# Reading a Strand-Edge Interface: A Minibinder on a Plant Lectin Domain

The target is a SUEL-type lectin domain-containing protein from Brassicaceae, and the sequence used may be one domain of it. The site poses a mixed chemical problem. Part of it is a strand whose backbone can hydrogen-bond to a partner strand. Beside that lie greasy and aromatic side chains, and close to those sit both acidic and basic groups. A binder has to satisfy the backbone, cover the greasy surface and place its charges sensibly, all at once.

Structures and outcomes alike are computed here: a structure prediction model's interface score, not an assay, decided every verdict. Whether any of these designs really binds is unknown.

Target sequence: MDVPLHGHGKRILSGSTRSPRSDSGANGYTVCADTSEVQGKMMPPDFDCQQGDVISAIKFADYGQATGACGTYKRGKCGGRNTLNIVKKRCLGKGKCELLAPGKIFGPTNCKGTIRLVIEATCKKT

Starting binder, a minibinder of 66 residues: MEYLIRPLLKEIDGKLRGYKITYFIDENGKEIPISVVRADDDNIDKGNYALEDIKNPKEEAELILQ

The predicted pose of the binder on its target:
């Protein structure tokens, strides 16, 4: 994700018109990663901040059956017991978050049915 | 600003293929696809791409998500 989205309405990449919004702390923005198993397999949920930025917070992380969408995630009734701390340890302060083999990293869940992996993070300029 | 990254697997012709769709989330909460990356081999690719010069990510994302 390279920005440029700092510009105007027709062309986003420049973001054009886009003055920074005042709503997120100085130069911060949210990145969510949200994926589910298919046939027992899960694509690694890697994500990155825009070039030069770092992951400054992990607001939510769950390997289980969370509900909701970016900004409104909530844990379900089952899932890995230490998912948030694992993601914090591996990703805070870095420009990207890579989590190969999610089932091995996050451990057993006791969930019946499909596992969903959700991470809501904040990135900031350095 | 909010971005959503949706790594996903889709079965095509009996074989799983991996994709990563990146969305911008606008102020109304609408998810607008801005990038689609496809795995290059039988295993899932972890590529990270800057959003630049892709041709019709909205249509491609909708086809993948059907």
């Amino acid at each position: 994700m390279d920005v440029p989205l700092h510009g105007h309405g027709k062309r986003i990449l420049s973001g054009s018109t886009r003055s920074p919004r005042s709503d997120s702390g100085a130069n911060g923005y949210t990145v969510c990663a949200d994926t589910s198993e298919v046939q027992g397999k899960m694509m690694p949920p890697d994500f990155d901040c825009q070039q030069g930025d770092v992951i400054s917070a992990i607001k939510f992380a769950d390997y289980g059956q969370a509900t909701g969408a970016c900004g409104t995630y909530k844990r379900g009734k089952c899932g890995g017991r230490n998912t948030l701390n694992i993601v914090k340890k591996r990703c805070l302060g870095k420009g990207k978050c890579e989590l190969l083999a999610p089932g091995k990293i996050f451990g057993p869940t006791n969930c019946k049915g499909t596992i969903r992996l959700v991470i809501e993070a904040t990135c900031k300029k350095t | 600003m909010e971005y959503l990254i949706r790594p996903l697997l889709k079965e095509i012709d009996g074989k799983l293929r991996g994709y990563k769709i990146t969305y911008f989330i606008d102020e109304n909460g609408k998810e607008i696809p801005i990038s689609v990356v496809r795995a290059d081999d039988d295993n899932i690719d972890k590529g990270n791409y800057a959003l630049e010069d892709i041709k019709n990510p909205k249509e491609e994302a909708e086809l993948i998500l059907q």

In the starting model, the binder's first strand ran along the target strand Y29 to S36. Binder residues M1, Y3 and I5 made backbone-to-backbone hydrogen bonds with target T30, C32 and D34. Side chains added to this: binder L4 packed against target C32, P7 against T35 and M43, and L9 against V38, K41 and M43. Binder E11 hydrogen-bonded to target Q39. From the binder's second strand, L16 covered target Q39 and K41, while I25 reached target C70. Each step below was made on the best design so far.

## The hairpin and the T30 edge

Step 1 was G18N, in the binder's second strand. Predicted affinity decreased sharply, and the starting design was kept. G18 had only brushed target M43. With N18 the model no longer placed the binder with confidence, so there are no new contacts to interpret. Glycine has no side chain, so the likeliest problem is the added bulk at a tight position.

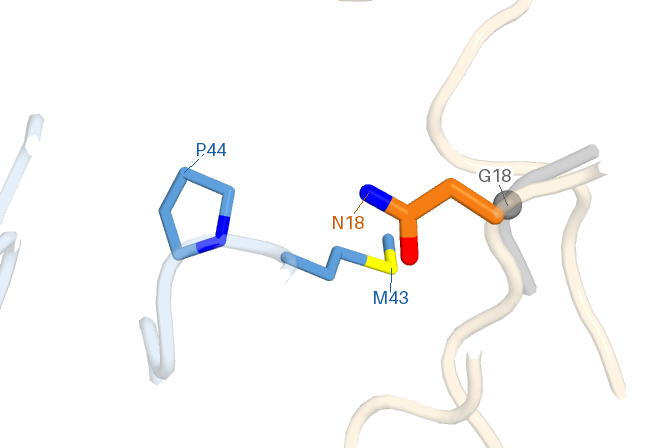
G18N beside the target's M43 and P44, with the old side chain gray, the new one orange and the target's residues blue. Throughout, dashed lines are the polar contacts of just the one model drawn; some don't hold up in repeat predictions, and the text doesn't count them.

Step 2 was E2A, near the start of the first strand. The calculation favored it, and A2 was carried forward. Both E2 and A2 packed against target T30, although the pose shifted somewhat. The glutamate had no charged partner on the target, so removing an unpaired charge may have helped.

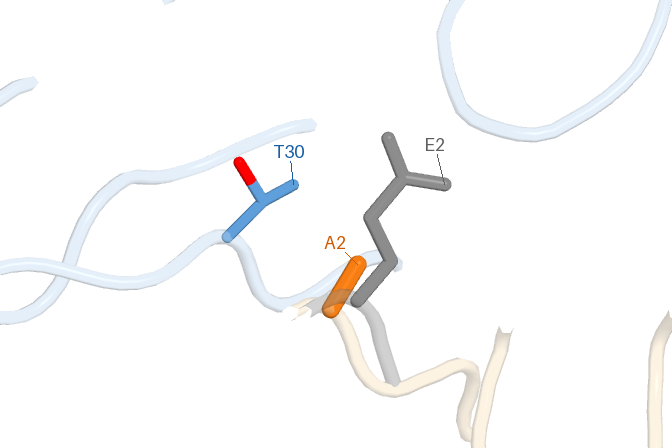
E2A beside the target's T30.

Step 3 was E52D, in a binder loop. The model saw essentially no difference, and E52 stayed. E52 had grazed target H8, whereas the shorter D52 had no steady contact with the target in a slightly shifted pose. Both side chains are acidic, and a position so loosely engaged probably has little influence.

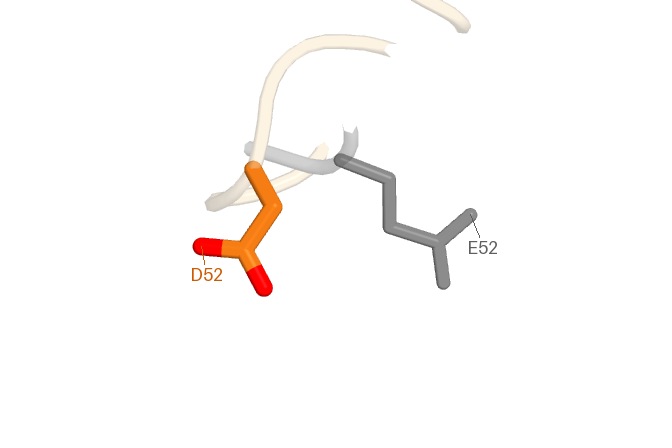
E52D, with no target residue close enough to be drawn.

Step 4 was Y3M, in the first strand. Predicted affinity was about level, so Y3 was kept. The tyrosine had packed on target L13 and Y29, and methionine lost both contacts as the pose shifted. The backbone hydrogen bonds to target T30 and C32 remained. Since those do not depend on the side chain, they may explain why the change was tolerated.

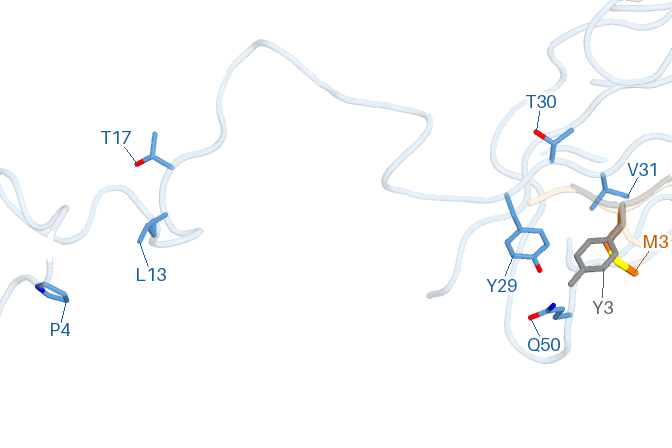
Y3M among target residues including L13, Y29, T30 and Q50.

## The T35 to D46 surface and the loops beyond

Step 5 combined P7F, in the first strand, with F24A, in the second strand, and E52K, in a loop. The combination was more likely to bind, by the model, and all three mutations were carried forward. P7 had made a backbone hydrogen bond to target T35 and packed on T35, M43 and P45. F7 kept that packing, extended it to target D46, and paired backbone to backbone with D34. Neither F24 nor A24 had a steady target contact, and K52 had none either.

The pose shifted, and contacts appeared elsewhere: binder R6 formed a salt bridge with target D34, K20 formed one with D46, and L9 reached M42. The broad aromatic ring of F7 is a plausible contributor, because it can cover more surface than proline. Still, the mutations came together, so none can be given the credit.

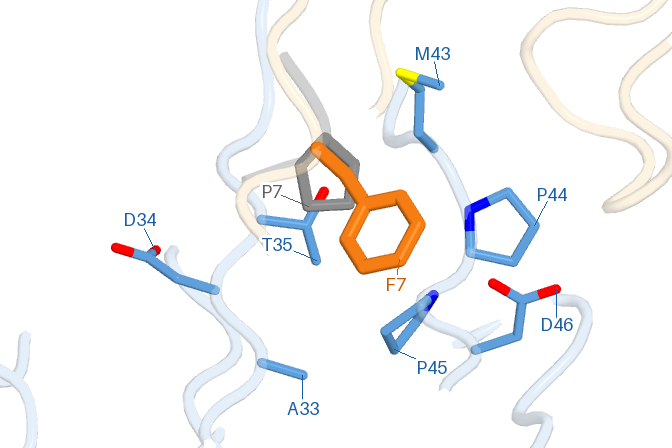
P7F among target residues including D34, T35, M43, P45 and D46.

Step 6 was K52F, at the loop position just altered. The calculation neither favored nor disfavored it, and K52 stayed. Neither side chain had a steady target contact. The pose shifted and the salt bridge between binder R6 and target D34 disappeared, yet the verdict hardly moved. That bridge may therefore contribute little.

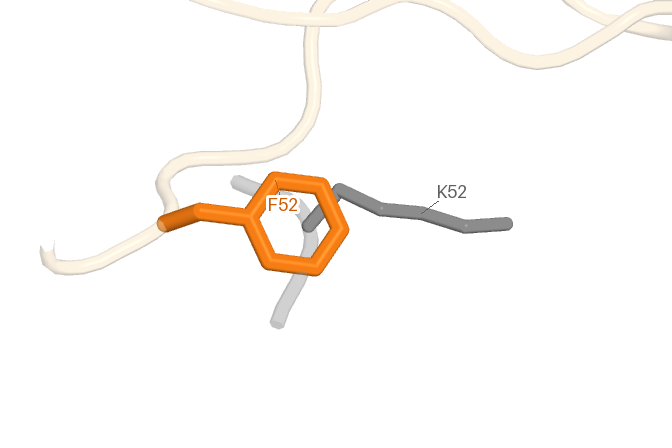
K52F, with no target residue close enough to be drawn.

Step 7 was T22V, in the second strand. Predicted affinity was practically unchanged, and T22 was retained. T22 had made only a marginal contact with target I12, and V22 made no steady one. Threonine and valine are close in size, which fits the small effect.

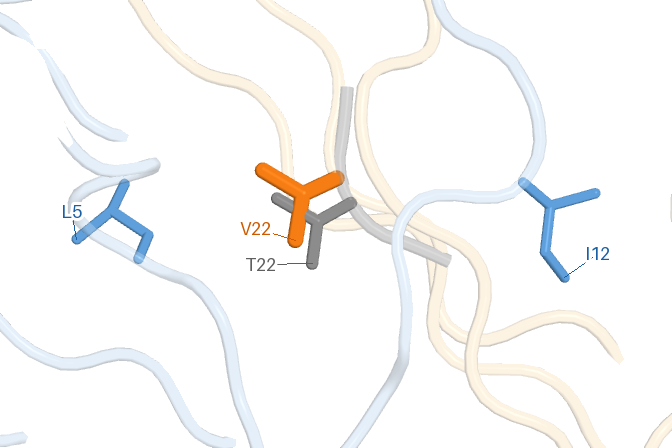
T22V beside the target's L5 and I12.

Step 8 was N48I, in a loop of the binder. Predicted affinity increased, and I48 joined the best design so far. The contacts do not explain this. Neither N48 nor I48 touched the target steadily, and the salt bridge from binder R6 to target D34 was lost. Any benefit may lie within the binder itself, which the interface contacts cannot show.

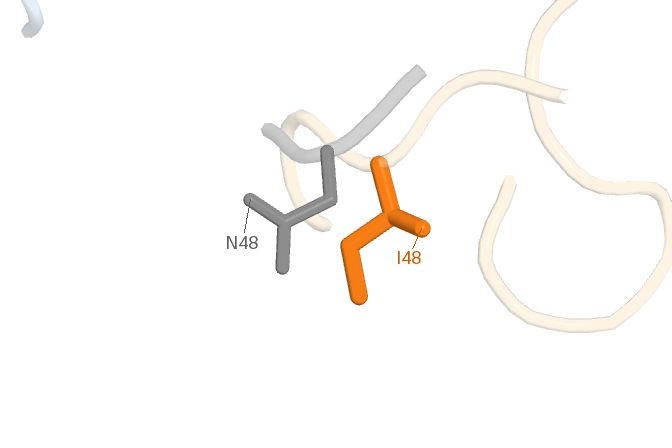
N48I, with no target residue close enough to be drawn.

## From Y29 and C70 to the K41 loop

Step 9 was Y3L, a return to the first-strand position tried in step 4. By the model, the variant was about as likely to bind as its parent, and Y3 was kept. L3 gave up the packing on target Y29 but retained the backbone hydrogen bonds to T30 and C32. As with methionine, the preserved backbone pairing probably matters more here than the side chain.

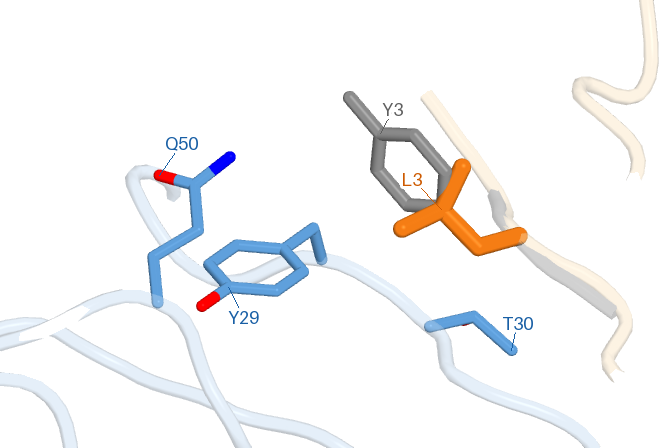
Y3L beside the target's Y29, T30 and Q50.

Step 10 was I25V, in the second strand. The calculation showed no clear preference, and I25 remained. Isoleucine had packed on target C70, while the slightly smaller valine had no steady contact. That single contact at the margin of the interface seems to carry little weight.

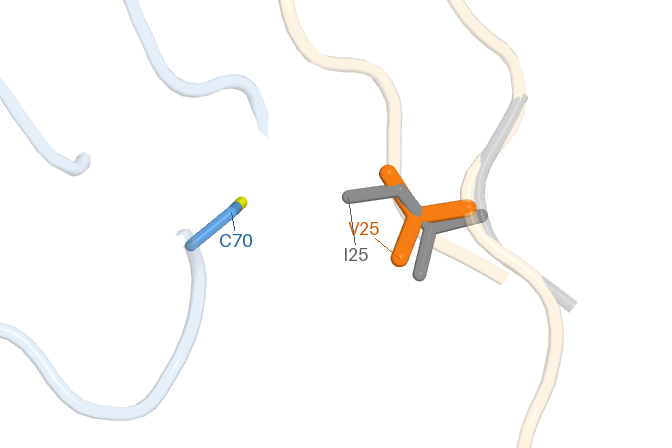
I25V beside the target's C70.

Step 11 joined L9V, in the first strand, with L16S and K20L, both in the second. The calculation strongly disfavored the set, and none was kept. Before the change, binder L9 had packed on target V38, K41, M42 and M43, L16 had covered Q39, and K20 had formed a salt bridge with D46. Afterward there was no reliable placement of the binder to read contacts from. Trimming greasy surface and removing a charge partner in one move could plausibly undo this region, but the step cannot say which mutation did the harm.

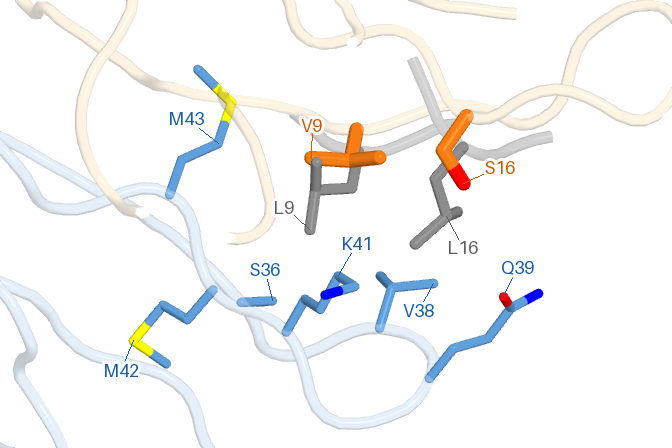
L9V and L16S among target residues including V38, Q39, K41, M42 and M43.

## The C32 strand, M43 and the charge at D46

Step 12 combined L4A, in the first strand, with N28D and A39M, in loops. Predicted affinity decreased, and the previous design was kept. L4 had packed on target C32, whereas the smaller A4 sat against C70. D28, like N28, had no steady target contact. M39 packed on target M43, which A39 had only grazed, and binder F7 gained contact with A33.

Against those gains, binder L9 lost target M42, Y49 lost M43, and K20 lost its salt bridge with D46. The reduced greasy contact at position 4 may have contributed, though the other mutations cloud the reading.

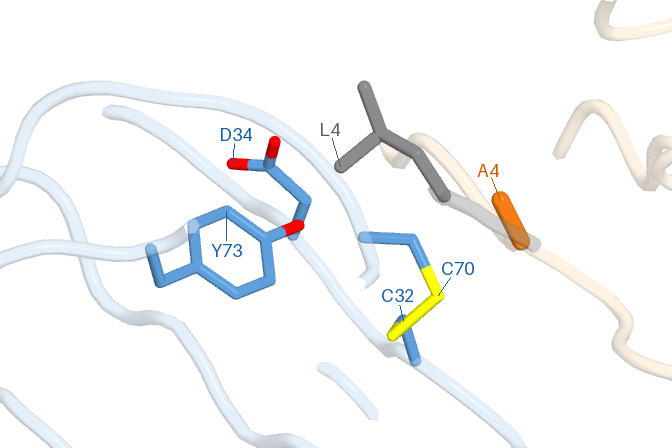
L4A among the target's C32, D34, C70 and Y73.

Step 13 combined R6Q and L8Q, in the first strand, with D45Q, in a loop. By the model, this version was less likely to bind, and it was dropped. R6 and Q6 both lay only at the fringe of target D34, and L8 and Q8 at the fringe of M43. D45 had lightly touched target K41, M42, M43 and P44, but Q45 had no steady contact.

The pose shifted, binder I44 came away from target K41, and K20 lost its salt bridge with D46. Losing that pairing of opposite charges is one likely cost, but the three mutations cannot be separated.

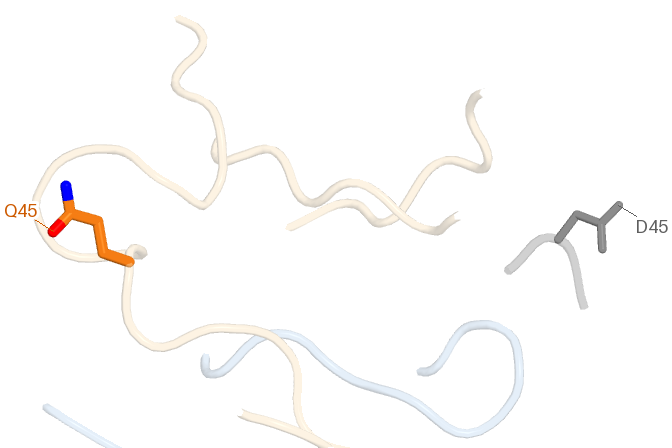
D45Q, with no target residue close enough to be drawn.

Step 14 combined F7Y, in the first strand, with L16F, in the second, and K46E, in a loop. Predicted affinity fell steeply, and the best design so far did not change. Y7 kept its backbone pairing with target D34 and its packing on T35, M43 and P45. Its packing on D46 gave way to side-chain hydrogen bonds with that residue.

F16 covered target V38 and K41 as well as Q39, and binder K20 added a hydrogen bond to the backbone of D46. On the other side of the ledger, E46 lost the light touches K46 had made on target P44 and L100, and binder I44 lost K41. These contacts do not account for so large a drop.

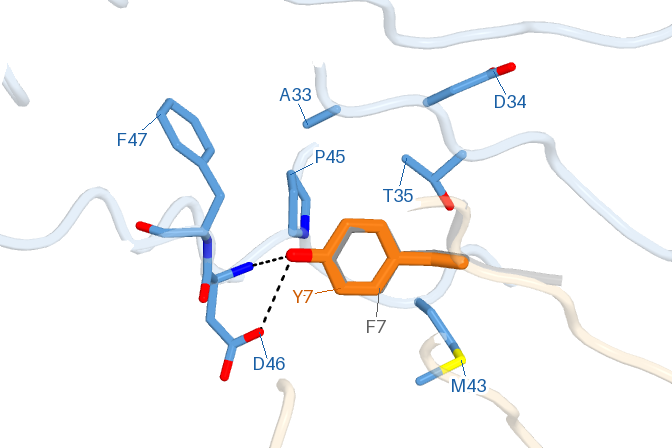
F7Y among target residues including D34, T35, M43, P45 and D46.

Step 15 combined F7V, in the first strand, with K20E, in the second, and Y49F, in a loop. The calculation disfavored it heavily, and none of it was carried forward. V7 kept the backbone pairing with target D34 and the packing on T35, M43 and P45, but no longer packed on D46. E20 packed on D46 and hydrogen-bonded to its backbone, yet brought a like charge close to it. F49 covered target M43 just as Y49 had.

In the shifted pose, binder I5 gained V31, and both A39 and I44 gained M43, while L9 lost M42 and I44 lost K41. Repulsion between E20 and D46 is a reasonable suspect, though not an isolated one.

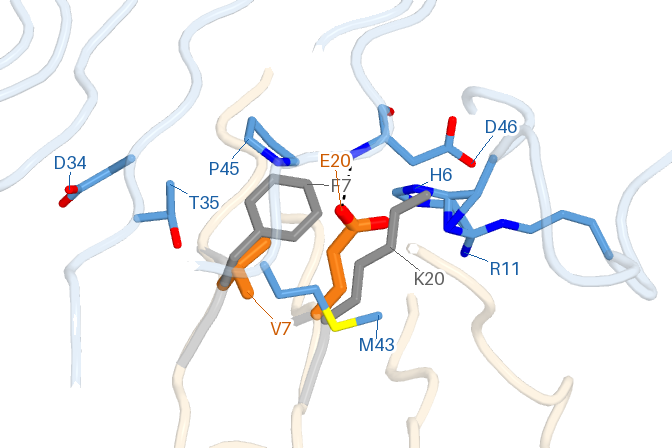
F7V and K20E among target residues including R11, D34, T35, M43 and D46.

## The K41 to P44 loop and back to T30

Step 16 combined Y19V and K20E, in the second strand, with D45E, in a loop. Predicted affinity decreased, and the parent design was retained. Y19 and V19 both merely skimmed target M43. This time E20 formed a salt bridge with target R11 and packed on M43, giving up the pairing K20 had made with D46. E45 left the K41 to P44 loop and paired through its backbone with target A101.

With the pose shifted, binder Y3 gained L13, F7 gained A33 and I44 exchanged K41 for M43. The new bridge to R11 may not have repaid the loss at D46, but the mutations came as a group.

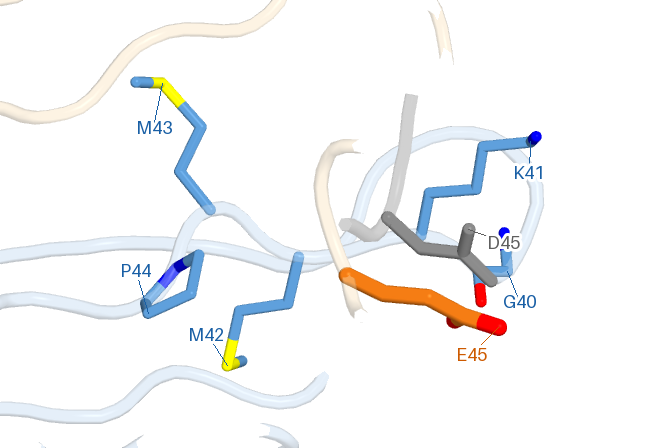
D45E among the target's G40, K41, M42, M43 and P44.

Step 17 combined F7Y and L9M, in the first strand, with K46H, in a loop. The model rated it on a par with its parent, so the parent stayed. Y7 kept the backbone pairing with target D34 and the packing on T35, M43 and P45, and its side chain hydrogen-bonded to the backbone of D46. M9 covered the same target residues as L9, and H46 made the same light touches as K46.

Binder K20 also hydrogen-bonded to the backbone of D46, and D45 packed on K41. Leucine and methionine are both greasy and of similar size, which fits the level result. Y7 was evidently tolerable in this company, so it alone is a poor explanation for step 14.

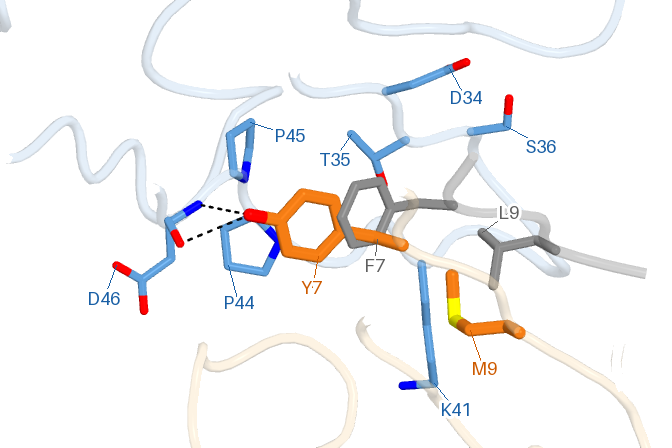
F7Y and L9M among target residues including D34, T35, K41, P45 and D46.

Step 18 was A2R, at the position altered in step 2. Predicted affinity stayed about where it was, and A2 was kept. R2 still packed on target T30 and added a side-chain hydrogen bond to the backbone of C70. The cost of holding a long, flexible side chain in place may have offset that bond.

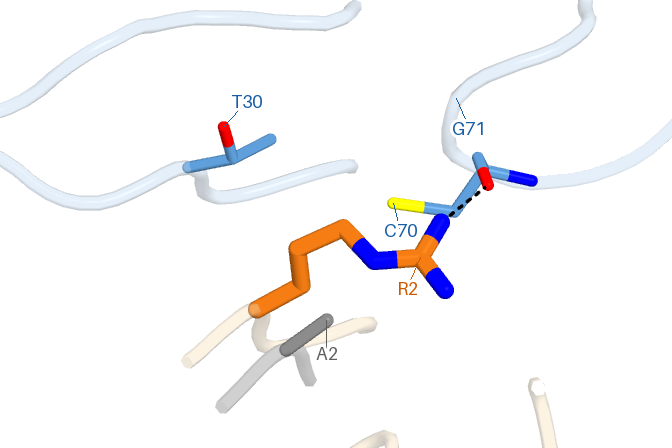
A2R beside the target's T30, C70 and G71.

The overall best was therefore the design reached at step 8, which carries E2A, P7F, F24A, E52K and N48I. The calculation favored it by a large margin over the starting design, with a confidently predicted interface.

Final binder: MAYLIRFLLKEIDGKLRGYKITYAIDENGKEIPISVVRADDDNIDKGIYALKDIKNPKEEAELILQ

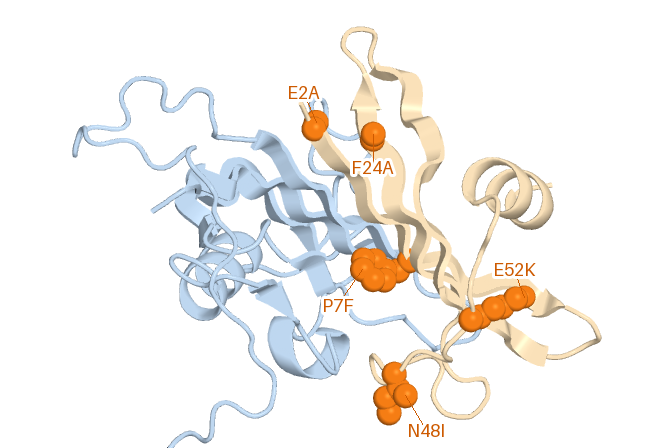
The whole final complex, with the target pale blue, the binder pale orange and the side chains that differ from the start shown as orange spheres.

## What this target wants from a binder

The predictions favor a binder strand that pairs, backbone to backbone, with target T30, C32 and D34. Along that strand, binder position 3 appears forgiving: tyrosine, methionine and leucine scored alike while the pairing held. At position 2, small and neutral alanine was favored over glutamate, and arginine did no better than alanine.

Position 7 faces target T35, M43, P45 and D46. A large aromatic side chain seems to suit it, since phenylalanine arrived in a favored combination and tyrosine was tolerated in one of two. Valine there belonged to a strongly disfavored set. Position 9 needs a greasy side chain long enough to cover target V38, K41, M42 and M43. Leucine served, and methionine was tolerated. Leucine at positions 4 and 16 also looks worth keeping, though their replacements were only tried in company.

At position 20, the predictions favor lysine, whose positive charge can pair with target D46. Every step that lost this salt bridge was disfavored, always with other mutations present. Glutamate there is best avoided, and so is leucine, with the same caution. Glycine at position 18 has the clearest warning, because asparagine alone was strongly disfavored.

Binder positions 22, 25 and 52 tolerated the changes tried on their own and offer little leverage. Position 48 is a reminder in the other direction: isoleucine was favored there without touching the target, so contacts alone do not tell the whole story.